The surface this nanobody covers is almost entirely helical: a run of leucines and isoleucines with a tryptophan toward one end and charged side chains scattered alongside. It belongs to a winged helix-turn-helix transcriptional regulator from Bacteroidota, and the sequence here may be just one domain of that protein.

Target: MGGRWKINMLSYLLNEGKLRYSELRKKLVGISERMLIAKLKELEQDNLITRIVYQQVPPKVEYELTVLGRSLEEILTLRDKWGEDNLPESML

Starting nanobody: EVQLVESGGGLVQPGRSLTLSCAASGFIFDEFGLGWYRQAPGKQRELVAAIPQVPIAYADSVKGRFTISRDNAKNSIYLQMNSLRPEDTALYYCAAFTFDRVRFYWGQGTQVTVSS

The predicted pose of the binder on its target:
């Protein structure tokens, strides 16, 4: 369950680049604020994303993938493609 | 707890070969994707090879020279590195990752130095 939210976060950041917290919340329909904050913290602690804090008024915070985060998305894509190519059509 | 222990690094001349090993414990080995990453001085940690189950992925810079393999009976992965070049010099990390939690686990790294 928590891994689905992280996978979606990484995918949005790969496809769209830097995103603000509010942009991620809108894209992740159904996520609670608590869950979003927790998952972003986990991704940052694992060095999969970078949190960019702009010192301005009001404060601005954005997120983007690290090189490590991009490598994980590549691995996930290869795994998904393997599933498409090797599973019987009835199991899709 | 997840533990990954790398070995087999060292100093070698260009064109020679090395085999890196990674012994894993503290998890159900078959449920994890595994791989090798490397970090050269002043650079970010980058993917070398991954064995997420099937298929195997390689960085373009190592295709045809490096081979990752997985031995589930020994809870180990290996990296066979042939035709080593000075640009392969780096700290090499064993990695384990889960897709359900989207998390990496790391070893301490083993140094590979390719120098005349």
């Amino acid at each position: 369950m928590g891994g689905r939210w992280k996978i979606n976060m990484l995918s949005y950041l790969l496809n769209e680049g830097k995103l603000r917290y509010s942009e991620l919340r809108k894209k992740l329909v159904g996520i609670s604020e608590r869950m979003l904050i927790a998952k972003l913290k986990e991704l940052e602690q694992d060095n999969l994303i970078t949190r960019i804090v702009y010192q301005q008024v009001p404060p601005k915070v954005e997120y983007e993938l690290t090189v490590l985060g991009r490598s994980l998305e590549e691995i996930l894509t290869l795994r998904d493609k393997w599933g498409e190519d090797n599973l019987p059509e009835s199991m899709l | 707890e997840v533990q990954l222990v790398e070995s087999g690094g060292g100093l070698v001349q260009p064109g020679r070969s090395l085999t890196l090993s990674c012994a894993a414990s503290g998890f159900i080995f078959d449920e994890f994707g595994l791989g090798w990453y490397r970090q050269a001085p002043g650079k970010q940690r980058e993917l070398v090879a991954a064995i997420p189950q099937v298929p195997i992925a390689y960085a373009d810079s190592v295709k045809g020279r490096f081979t990752i393999s997985r031995d589930n009976a020994k809870n180990s992965i290996y990296l066979q590195m042939n035709s080593l070049r000075p640009e392969d010099t780096a700290l090499y990390y064993c990695a384990a990752f889960t897709f359900d939690r989207v998390r990496f686990y790391w070893g301490q790294g083993t140094q590979v130095t390719v120098s005349s």

Residues are numbered sequentially along each chain, not by an antibody scheme. Every structure and every effect on binding described here comes from computation rather than experiment. Each step makes one or more swaps in the parent, meaning the best nanobody so far.

What does R103N do? The binder's R103, in CDR3, only grazes the target's D46.

Result: The swap is predicted to be harmful, and the variant cannot be placed on the target with confidence. A long, positive side chain near the acidic D46 may matter more than the slight contact suggests.

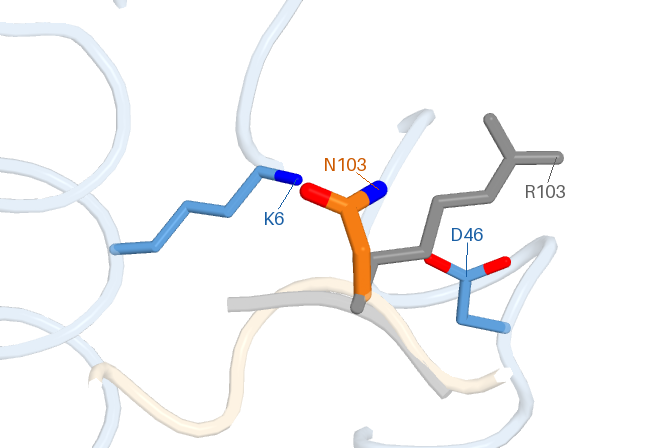
R103N is overlaid on the parent's pose near target K6 and D46, with the old side chain gray, the new one orange and target residues blue. These views use one predicted model apiece and draw its polar contacts as dashes; the text counts only contacts that most of the models share.

How does P52G + F99L + V102E fare? In CDR2, P52 rests on the target's I75. In CDR3, F99 lies against target I75, L76 and R79, and V102 against target G3, K6 and I7.

Result: The calculation disfavors the set and gives no reliable pose. Glycine may loosen CDR2, leucine covers less surface than phenylalanine, and glutamate brings a charge beside the nonpolar I7. Any of these could be responsible.

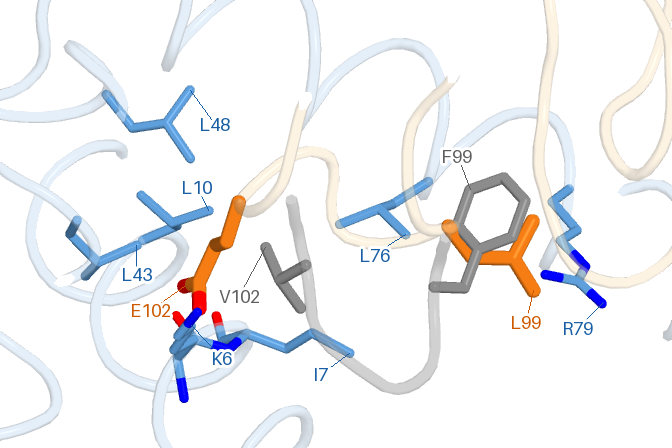
V102E and F99L are overlaid on the parent's pose among target K6, I7, L76, R79 and their neighbors.

What about A57L + R101Y + F104D? The binder's A57 brushes target L78, R101 makes a backbone hydrogen bond to target K6, and F104 sits against target L48, L68 and L72.

Result: These swaps are predicted to impair binding, and the new contacts are uncertain. An aspartate among leucines is the natural suspect, since burying a charge is costly, but its effect is not isolated.

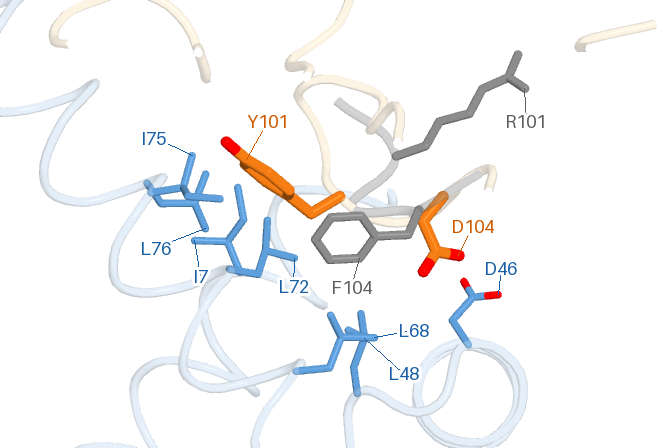
R101Y and F104D are overlaid on the parent's pose, with target residues including I7, L48, L68 and L72.

What happens with V54F + P55L + F104W? In CDR2, V54 and P55 both touch the target's W82, and P55 also meets its L78. F104 lies on the target's leucine cluster.

Result: The combination is predicted to be deleterious, with no dependable placement. All three positions stay hydrophobic but grow, so crowding at one or more is plausible.

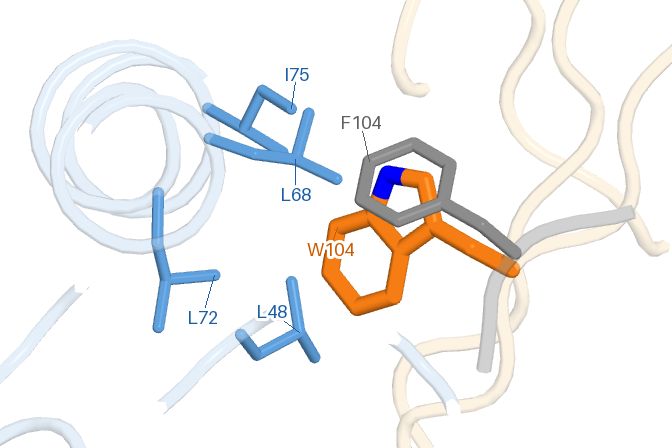
F104W is shown with target L48, L68, L72 and I75.

Does F97M change anything? The ring of F97, in CDR3, presses on the target's I75.

Result: It is predicted to be neutral, and the parent stays. Methionine also reaches I75, which suggests that a sizable nonpolar side chain can serve here without a ring.

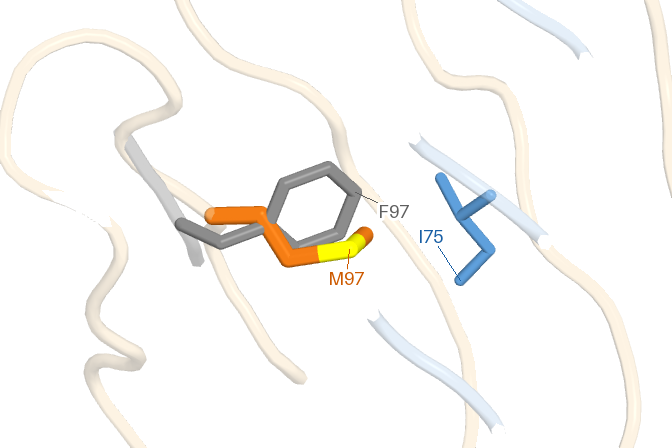
F97M is shown beside target I75.

How does P55D + F97T + F99Y compare? The binder's P55 touches target L78 and W82. F97 and F99 share target I75, with F99 extending to L76 and R79.

Result: The trio is disfavored by the calculation, and its pose is unresolved. Each swap adds polarity at a largely nonpolar contact, a likely cost that cannot be divided among them.

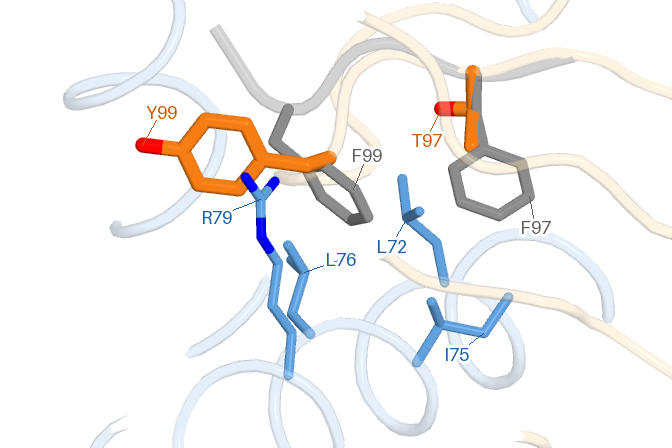
F99Y and F97T are overlaid on the parent's pose beside target L72, I75, L76 and R79.

What does R103K do? It exchanges one positive side chain for another where the binder lightly touches target D46.

Result: The swap is predicted to be harmless but brings no gain, so R103 stays. Lysine forms a salt bridge with D46. With asparagine disfavored, the charge may count for more than the exact contact.

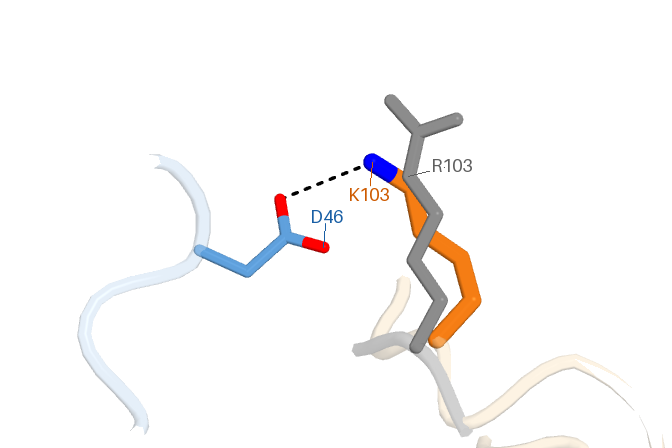
R103K is shown beside target D46.

What about P55H? The binder's proline lies against the target's L78 and W82.

Result: This swap is predicted to improve binding, and the variant becomes the parent. Histidine keeps both contacts, perhaps offering the tryptophan a flatter face. The interface also shifts elsewhere: binder L47, P52 and F97 pick up target E74, L78 and L72 respectively, while binder A50 leaves I75. Some of the benefit may come from this reseating.

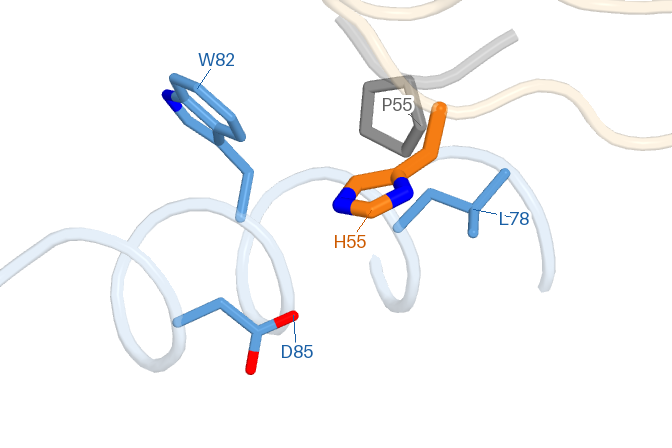
P55H is shown with target L78, W82 and D85.

How does F99V fare? The binder's F99 spans target I75, L76 and R79.

Result: The calculation strongly disfavors it and finds no convincing pose. Valine is hydrophobic, but probably too short to cover the stretch of helix that the ring does.

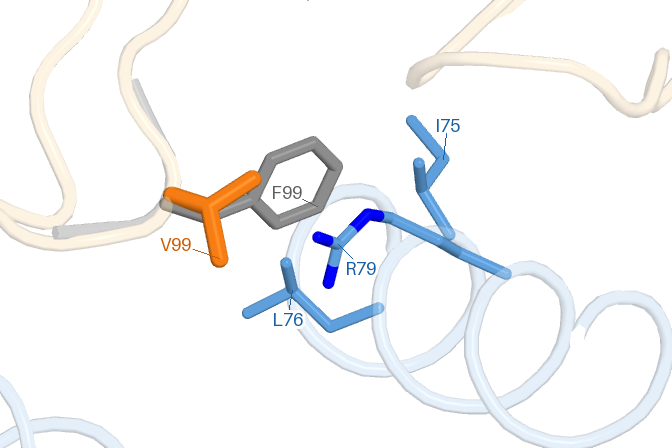
F99V is shown with target I75, L76 and R79.

What happens with P52M? In this parent, P52 touches the target's I75 and L78.

Result: The swap is predicted to be highly beneficial and is carried forward. Methionine keeps L78 and trades I75 for R79. Its longer, flexible side chain may lie along the leucine and the nonpolar stem of the arginine in a way that proline cannot.

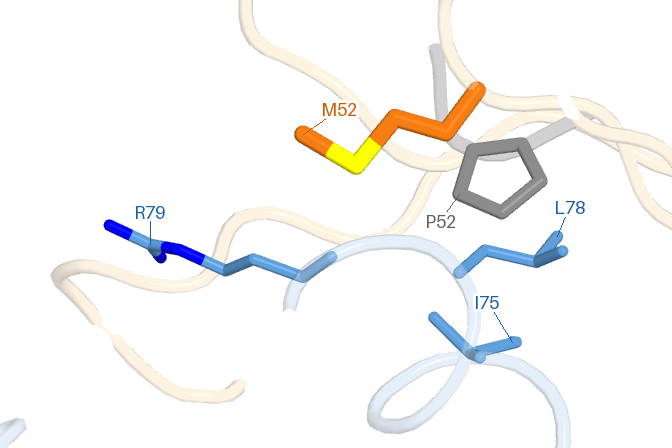
P52M is shown with target I75, L78 and R79.

Does D100M make a difference? D100, in CDR3, makes only glancing contact with the target's M1 and G3.

Result: It is predicted to be neutral and is not kept. Methionine skims the same residues, so the position is probably too peripheral for added hydrophobic surface to pay off.

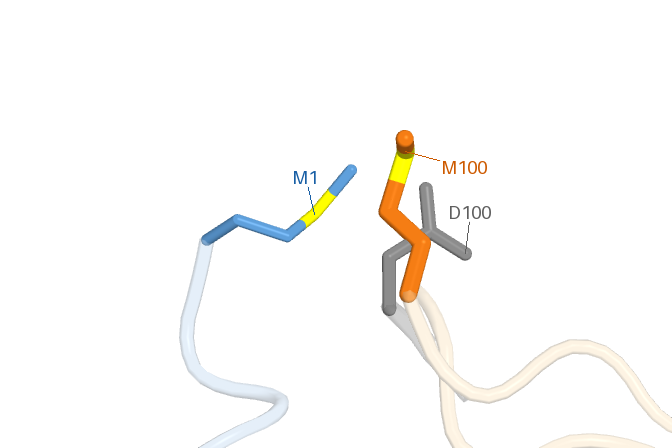
D100M is shown near target M1.

What does H55Y do? The binder's H55 now lies against target L78, K81 and W82 and forms a hydrogen bond with D85.

Result: The calculation neither favors nor disfavors it, and the parent keeps H55. Tyrosine preserves those contacts, hydrogen bond included, and also rests against D85. The two polar rings seem to do much the same job.

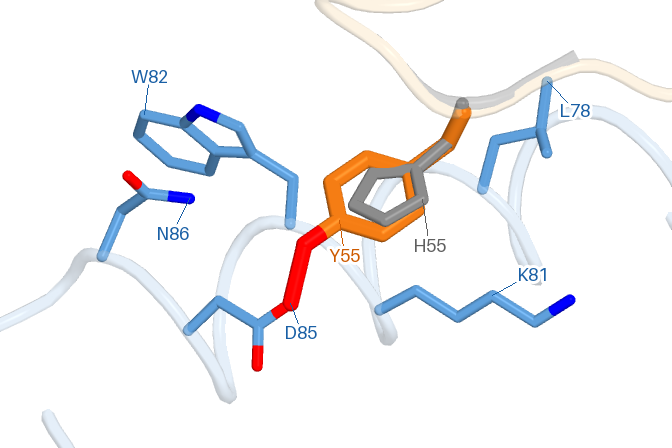
H55Y is shown with target L78, K81, W82, D85 and N86.

What about F104K? In this parent, F104 nestles among target L48, L68, L72 and I75.

Result: Lysine is predicted to be very harmful, and the variant has no trustworthy pose. The likely cause is the loss of a broad ring, together with a charge that finds no partner in this nonpolar patch.

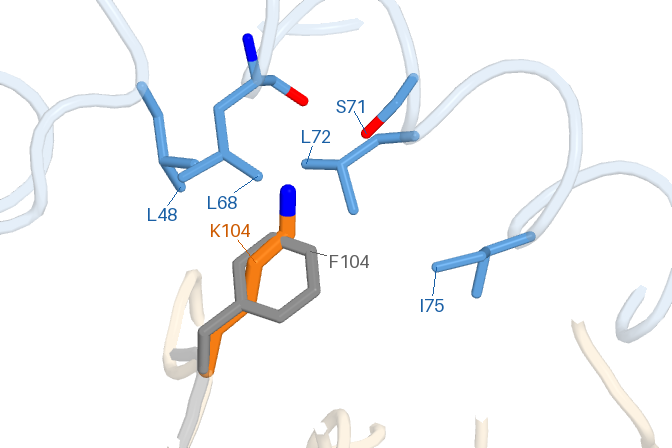
F104K is overlaid on the parent's pose among target L48, L68, S71, L72 and I75.

How does M52F + H55Y + T98D compare? The binder's M52 touches target L78 and R79, and H55 meets target L78, K81, W82 and D85. T98, in CDR3, has no consistent contact with the target.

Result: Together the swaps are predicted to be helpful, and all three enter the parent. F52 keeps L78 and R79 and adds W82. Y55 holds the histidine's contacts and also leans on D85, while D98 still has no regular partner. Aromatic packing between F52 and W82 is an appealing explanation, since H55Y alone is predicted to be neutral, but an indirect effect of D98 or of the combination remains possible.

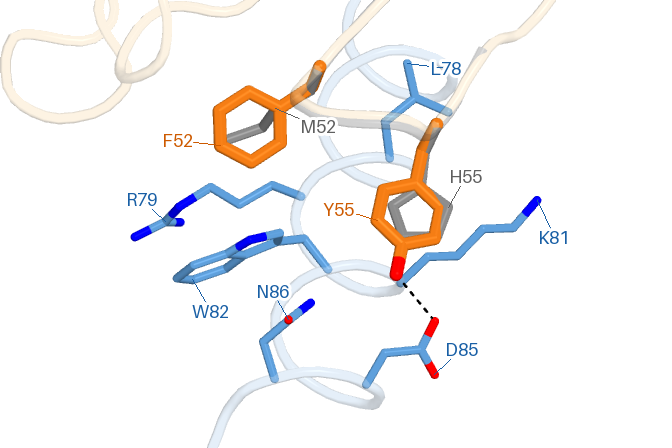
H55Y and M52F are shown with target L78, R79, K81, W82, D85 and N86.

What happens with F52W? The binder's F52 sits against target L78, R79 and W82.

Result: Tryptophan is predicted to impair binding, so F52 stays. It touches the same residues, and the contacts do not explain the drop. The larger ring may simply fit less comfortably.

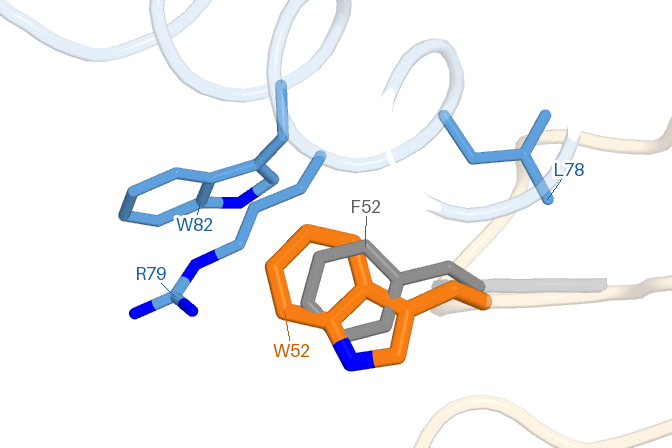
F52W is shown with target L78, R79 and W82.

How does R101S fare? The binder's R101 engages target K6 through a backbone hydrogen bond.

Result: The swap is predicted to be harmless, with no gain, and the parent is unchanged. Serine keeps the bond, presumably because a backbone contact asks little of the side chain.

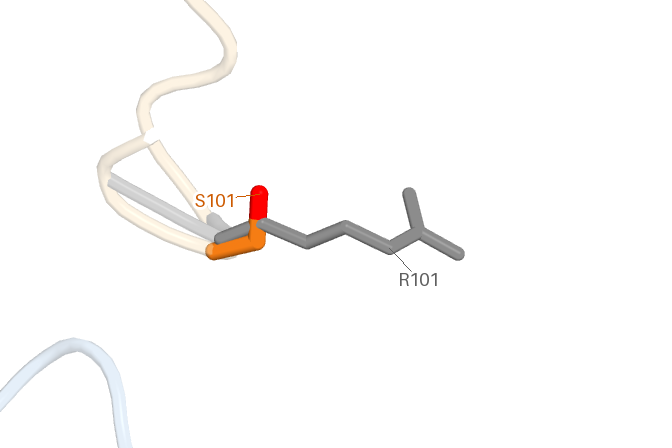
R101S is shown with no target residue close enough to draw.

The best design of the series is the one produced by M52F + H55Y + T98D. It differs from the start by P52F + P55Y + T98D, is predicted to bind far better, and has a confidently modelled interface.

Final nanobody: EVQLVESGGGLVQPGRSLTLSCAASGFIFDEFGLGWYRQAPGKQRELVAAIFQVYIAYADSVKGRFTISRDNAKNSIYLQMNSLRPEDTALYYCAAFDFDRVRFYWGQGTQVTVSS

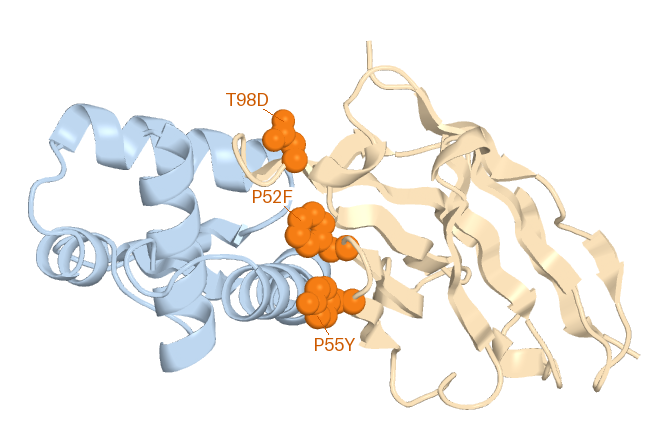
The final complex shows the target in pale blue and the binder in pale orange, with side chains that differ from the start as orange spheres.

Against this target, the predictions favor broad hydrophobic cover from CDR3. Phenylalanine suits binder position 104, over target L48, L68, L72 and I75, and position 99, over target I75, L76 and R79. Position 97 accepts phenylalanine or methionine. Around them, binder V102 meets target G3, K6 and I7, and the framework's Y37 and W106, never varied here, lie on target L68.

In CDR2, the predictions favor methionine or phenylalanine at 52, against target L78 and R79. At 55 they favor histidine or tyrosine, rings that can pack against target W82 and hydrogen bond to D85. Back in CDR3, arginine or lysine suits 103, near target D46, while 100 and 101 each tolerate the single swap tried.

The clearest things to avoid, according to the calculation, are a charge at 104 and a short side chain at 99, followed by tryptophan at 52 and asparagine at 103.